# Substitutions in an antibody Fv against a 2Fe-2S domain protein

The starting design was an antibody Fv modelled against a 2Fe-2S iron-sulfur cluster binding domain-containing protein from Bacillota. All structures and binding effects here were computed, not measured.

Target: MAKVTFISETEVKQGKSLLKAAGDANIKLKTSCDGKGKCGKCVVKVVSGELTEPTKSEIDILGNKKIKEGYRLACQADVTGDKVVVITKE

Starting design: VH: QVQLVQSGAEVKKPGASVKVSCRASGYTFDVYSISWVRQAPGQGLEWMGWIDPEDGKTDYSQKLQGRVTMTTDTSTNTVYMELRTLQSDDTAVYYCARQPGIYYSDFGNDGLKVWGQGTTVTVSS VL: DVVMTQSPLSLPVTLGQPASISCRSSQSLLDSDGFNDLNWFQQGPGQSPRRLIYKASDRSSGVPDRFSGSGSGTDFTLKISRVEAEDVGVYYCMQDLQLPFTFGGGTKVEIK

Numbering is sequential along each chain. HC and LC mark the binder's heavy and light chains, and residues with neither label belong to the target.

The HC lay against the target's helical residues I59, N64, I67 and K68, with HC D52 and HC E54 both pairing with K68. The LC covered strand residues V47 and S48 and formed salt bridges to D82 and K83. Both chains met at the acidic loop residue E50.

Candidate 1 changed HC V to P at position 31, HC E to R at position 54 and LC Y to H at position 54. The valine had rested on I59 and I67, the glutamate had touched N64 and paired with K68, and the tyrosine had covered G49 and E50. This binder was predicted to bind more weakly than the starting baseline. No reliable pose emerged, though arginine may have repelled K68.

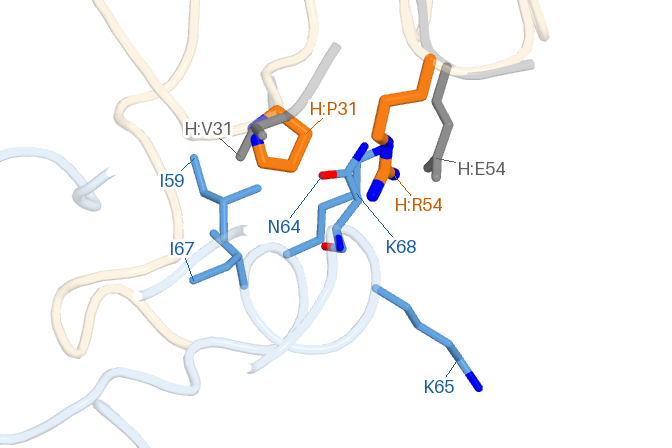
HC V to P at position 31 and E to R at position 54 are overlaid on the earlier pose near I59, I67 and K68, with old side chains gray, new ones orange and target residues blue. Here and below, any dashes link polar atoms that lie close in one sampled model; some don't hold up in repeat predictions, and the text doesn't count them.

Candidate 2 changed HC K to H at position 113 and LC S to Y at position 60. The lysine had formed a salt bridge with E50, which the serine only grazed. The predicted effect was weaker binding. The pose was uncertain, but a mostly neutral histidine would probably replace that bridge poorly.

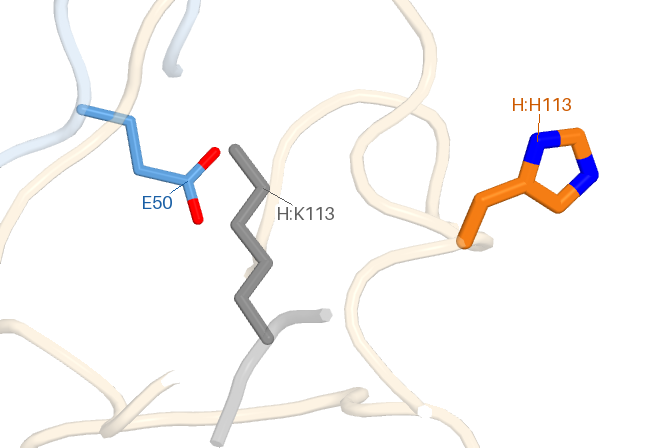
HC K to H at position 113 is overlaid on the earlier pose beside E50.

Candidate 3 changed HC D to L at position 30, HC D to P at position 52 and LC S to T at position 61. The aspartates had bonded to N64 and K68 respectively, and the serine to E50 and the T80 backbone. The set was predicted to be detrimental to binding. Without a dependable pose, the loss of polar partners was only a possible cause.

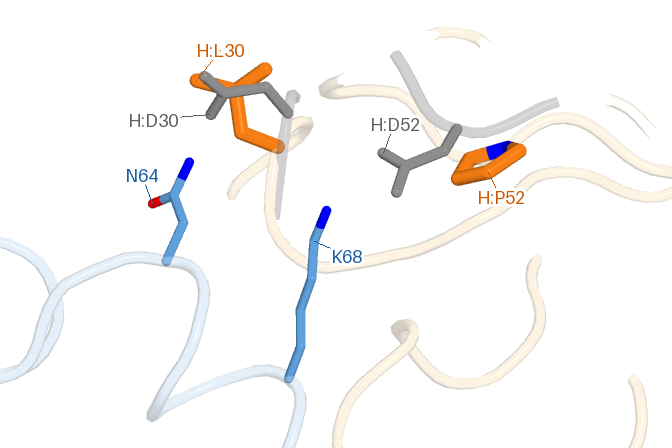
HC D to L at position 30 and D to P at position 52 are overlaid on the earlier pose near N64 and K68.

Candidate 4 changed HC Y to D at position 27 and HC V to I at position 31. The tyrosine had brushed E53, while the valine sat on I59 and I67. Judged against the baseline, the pair diminished predicted binding. The binder could not be placed reliably, although an acid near E53 may have been unfavorable.

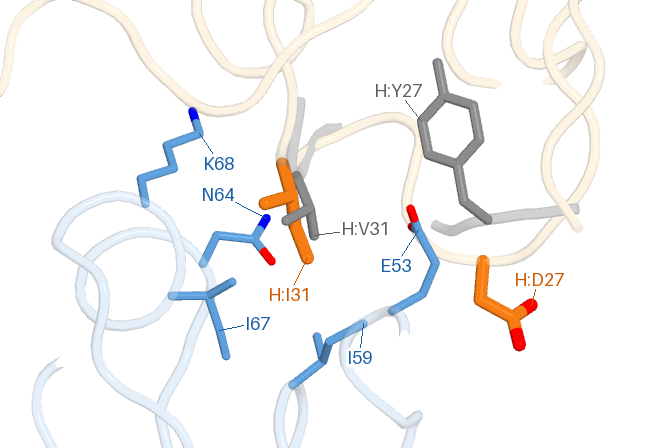
HC Y to D at position 27 and V to I at position 31 appear with E53, I59 and I67.

Candidate 5 changed HC D to Y at position 52, HC F to M at position 107 and LC D to E at position 58. The HC aspartate had paired with K68, the phenylalanine had covered K68 through G70, and the LC aspartate had engaged S48 and K83. This binder was expected to bind more weakly than the baseline. Its placement was too uncertain to explain why.

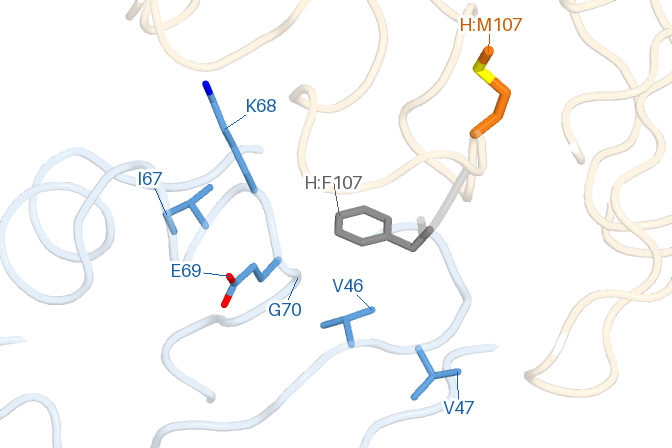
HC F to M at position 107 is overlaid on the earlier pose near K68, E69 and G70.

Candidate 6 changed HC N to G at position 109 and LC D to Y at position 33. The asparagine had touched S48 and hydrogen-bonded to the G49 backbone, and the aspartate had leaned on V47. The predicted effect was much stronger binding, and this became the baseline. LC Y33 hydrogen-bonded to K45 and lay across V47 and I87, while the glycine made no lasting contact. HC F107 traded E69 and G70 for K45, LC F35 gained V85, and LC K55 lost its bond to V47. An aromatic ring probably suited this nonpolar strand surface better than an acid, though glycine may also have let its loop resettle.

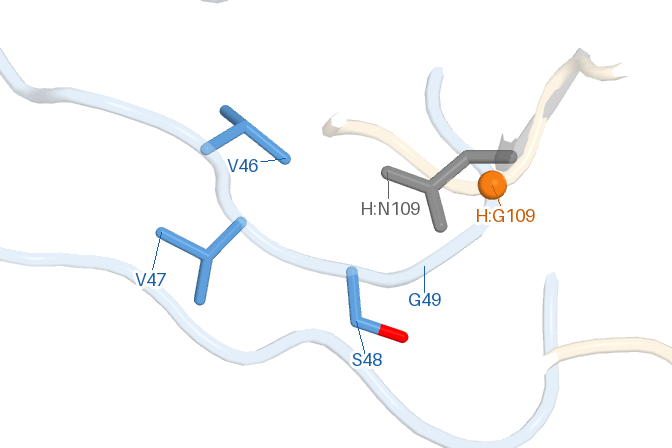
HC N to G at position 109 appears with S48 and G49.

Candidate 7 changed HC D to E at position 30 and HC G to V at position 101. The aspartate had hydrogen-bonded to N64, and the glycine had lacked a stable partner. The pair was expected to be beneficial for binding and was carried forward. The glutamate only skimmed N64 and K68, but the valine settled against K68. Added packing on that long side chain may have outweighed the lost hydrogen bond.

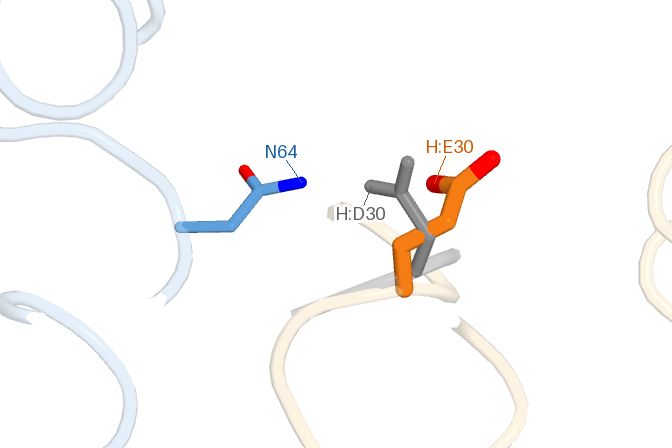
HC D to E at position 30 appears beside N64.

Candidate 8 changed HC S to G at position 33, HC Y to K at position 103 and HC F to N at position 107. Only the phenylalanine had made consistent contact, against K45 and V47. Judged against the baseline, the set improved predicted binding and was kept. HC N107 hydrogen-bonded to the V47 backbone, the other two still had no regular partner, and LC K55 left S48. Satisfying a strand's backbone polar group may have helped, but indirect effects of the other substitutions remained possible.

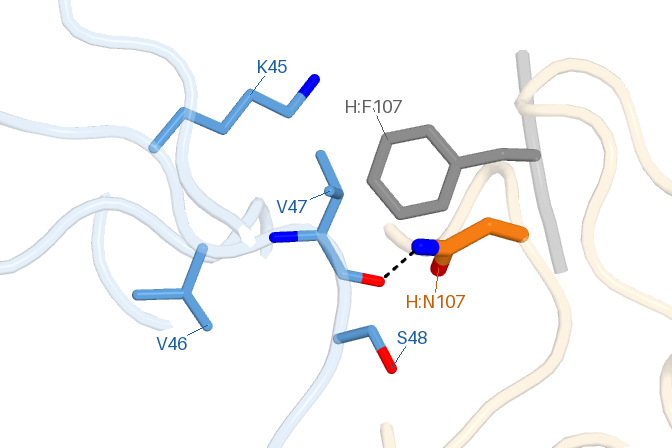
HC F to N at position 107 appears with K45 and V47.

Candidate 9 changed HC E to R at position 30, LC F to I at position 35 and LC D to N at position 58. The glutamate had skimmed N64 and K68, the phenylalanine had covered V47, S48 and V85, and the aspartate had paired with K83. This binder was predicted to bind more weakly. Arginine stayed peripheral, isoleucine hardly reached the strands, and asparagine touched K83 without a salt bridge. LC Y33 also lost its bond to K45. These losses apparently outweighed new bonds from LC Y54 to the D82 and K83 backbone.

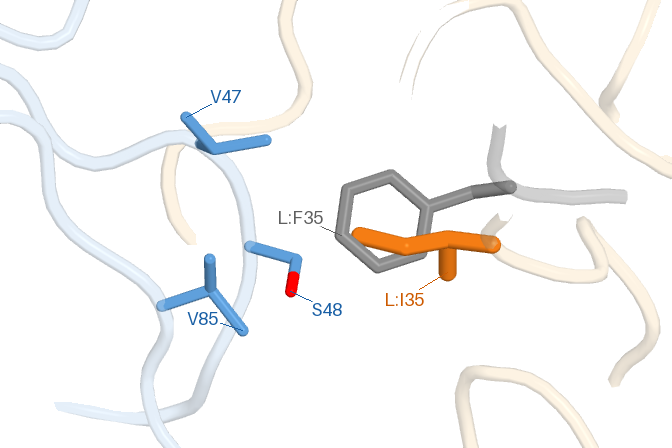
LC F to I at position 35 appears with V47, S48 and V85.

Candidate 10 changed HC V to T at position 101 and LC F to D at position 35. The valine had pressed on K68, and the ring on V47, S48 and V85. The expected effect was much weaker binding. Threonine only grazed K68, and aspartate only S48. Both polar replacements gave up packing, and a charge beside the target's valines was probably costly.

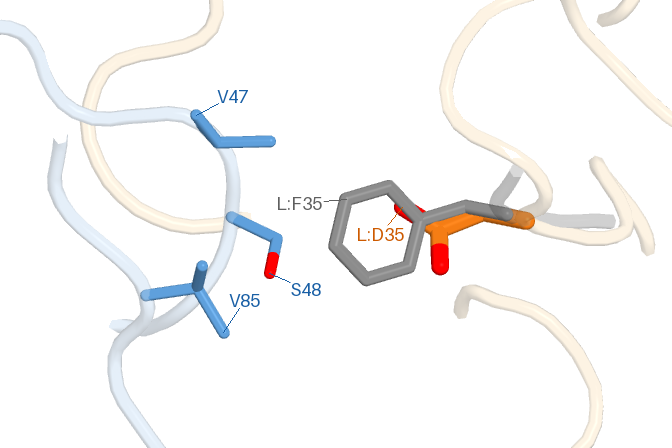
LC F to D at position 35 appears with V47, S48 and V85.

Candidate 11 changed HC Y to N at position 27 and HC V to T at position 31. In the baseline, the tyrosine lay on E53 and the valine on N64 and I67. The pair was predicted to be detrimental to binding. Asparagine merely brushed I59, while threonine met I59 and I67. HC T28 shifted from I59 to E53 and P54, and HC E54 lost its packing on K68. Removing the ring and adding polarity may have unsettled this edge.

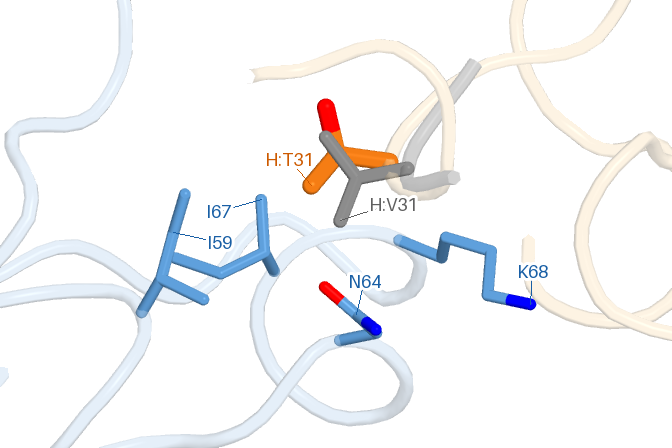
HC V to T at position 31 appears with I59, N64 and I67.

Candidate 12 changed HC V to H at position 31 and HC D to Y at position 52. The valine had touched N64 and I67, and the aspartate had paired with K68. Judged against the baseline, predicted binding was greatly diminished. No trustworthy pose was found, so crowding and a lost charge pair were only plausible explanations.

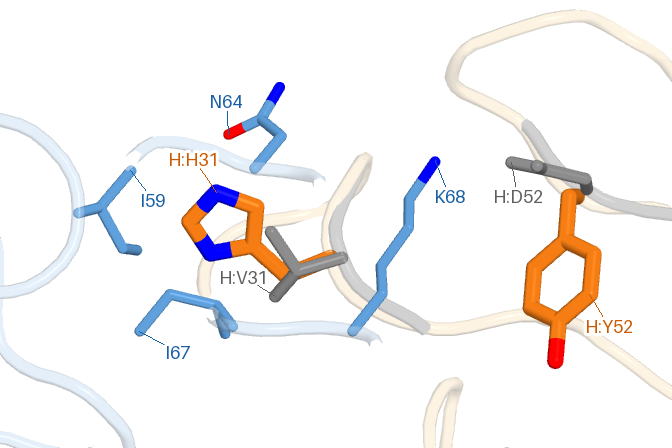
HC V to H at position 31 and D to Y at position 52 are overlaid on the earlier pose near N64, I67 and K68.

Candidate 13 changed HC D to S at position 52, HC Y to W at position 104 and LC Y to F at position 54. These had, respectively, paired with K68, brushed E69 and covered G49 and E50. This binder was expected to bind more weakly. Serine lost K68, tryptophan only skimmed K45 and E69, and phenylalanine preserved the packing. The missing salt bridge was a probable cause, alongside HC D110 approaching the similarly charged E53.

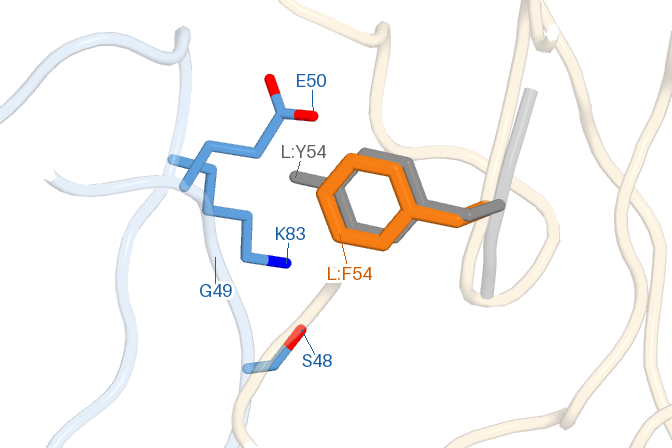
LC Y to F at position 54 appears with G49 and E50.

Candidate 14 changed LC D to E at position 58, LC S to D at position 60 and LC S to E at position 61. The aspartate had paired with K83, the first serine had grazed E50, and the second had hydrogen-bonded to E50 and T80. The computed effect was much weaker binding. The K83 bridge survived, but LC D60 sat near E50, LC E61 lost the hydrogen bonds, and LC R59 lost its bridge to D82. The acidic loops probably repelled the added negative charge.

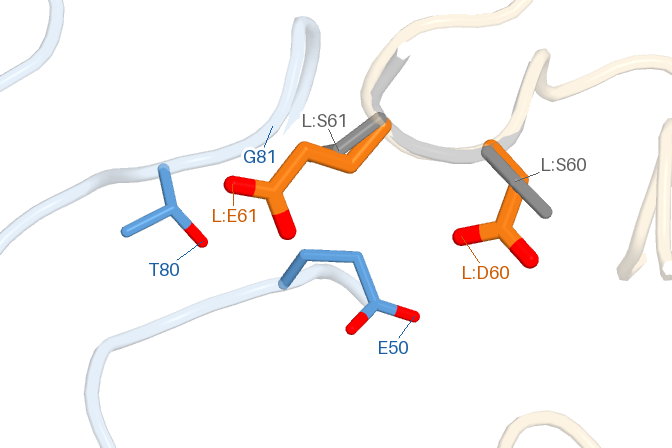
LC S to D at position 60 and S to E at position 61 appear with E50 and T80.

Candidate 15 changed HC V to M at position 31, HC Y to R at position 104 and HC K to N at position 113. The valine had touched N64 and I67, the tyrosine had brushed E69, and the lysine had paired with E50. The set was predicted to be very detrimental to binding. Methionine kept the valine's partners and arginine rested on E69, but asparagine lost E50. That broken salt bridge, with lost packing at HC V101 and LC F35, probably outweighed new hydrogen bonds elsewhere.

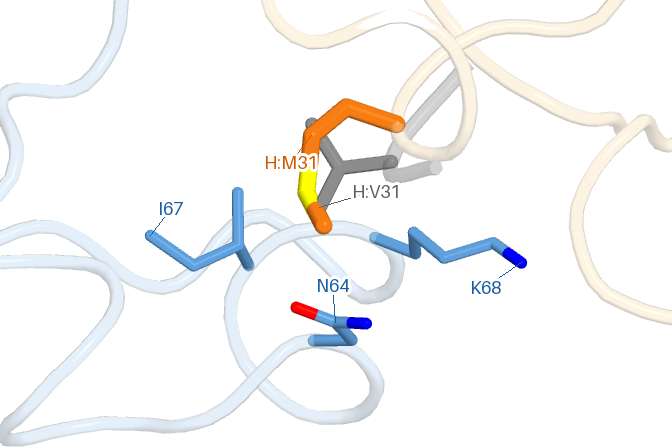
HC V to M at position 31 appears with N64 and I67.

The best design was candidate 8, which carried the substitutions of candidates 6, 7 and 8. It had a confidently modelled interface and was predicted to bind far more strongly than the start.

Final design: VH: QVQLVQSGAEVKKPGASVKVSCRASGYTFEVYGISWVRQAPGQGLEWMGWIDPEDGKTDYSQKLQGRVTMTTDTSTNTVYMELRTLQSDDTAVYYCARQPVIKYSDNGGDGLKVWGQGTTVTVSS VL: DVVMTQSPLSLPVTLGQPASISCRSSQSLLDSYGFNDLNWFQQGPGQSPRRLIYKASDRSSGVPDRFSGSGSGTDFTLKISRVEAEDVGVYYCMQDLQLPFTFGGGTKVEIK

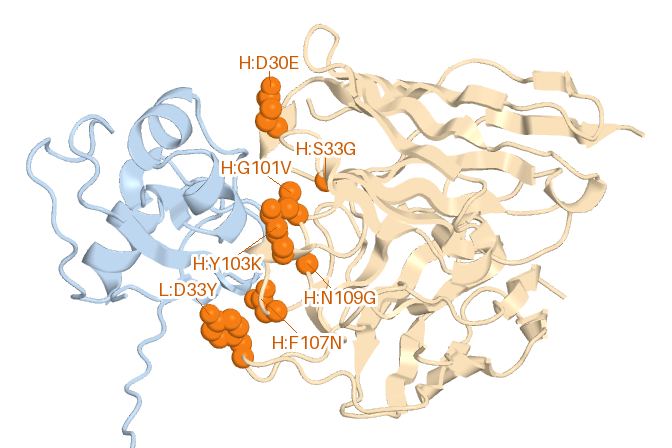
The final complex shows the target in pale blue and the binder in pale orange, with side chains that differ from the start as orange spheres.

Because substitutions always came in groups, preferences at single positions were inferences. On the target's strands, the predictions favored aromatic rings at LC 33 and LC 35 over V47, V85 and I87, and a backbone hydrogen-bond partner at HC 107. Along the helical surface, they favored valines at HC 31 and HC 101, with acids at HC 52 and HC 54 facing K68. Around E50, they favored a positive charge at HC 113 and a small hydrogen-bonding serine at LC 61. They disfavored adding acids near E50, removing the ring at LC 35, and giving up the salt bridges to K68 or E50.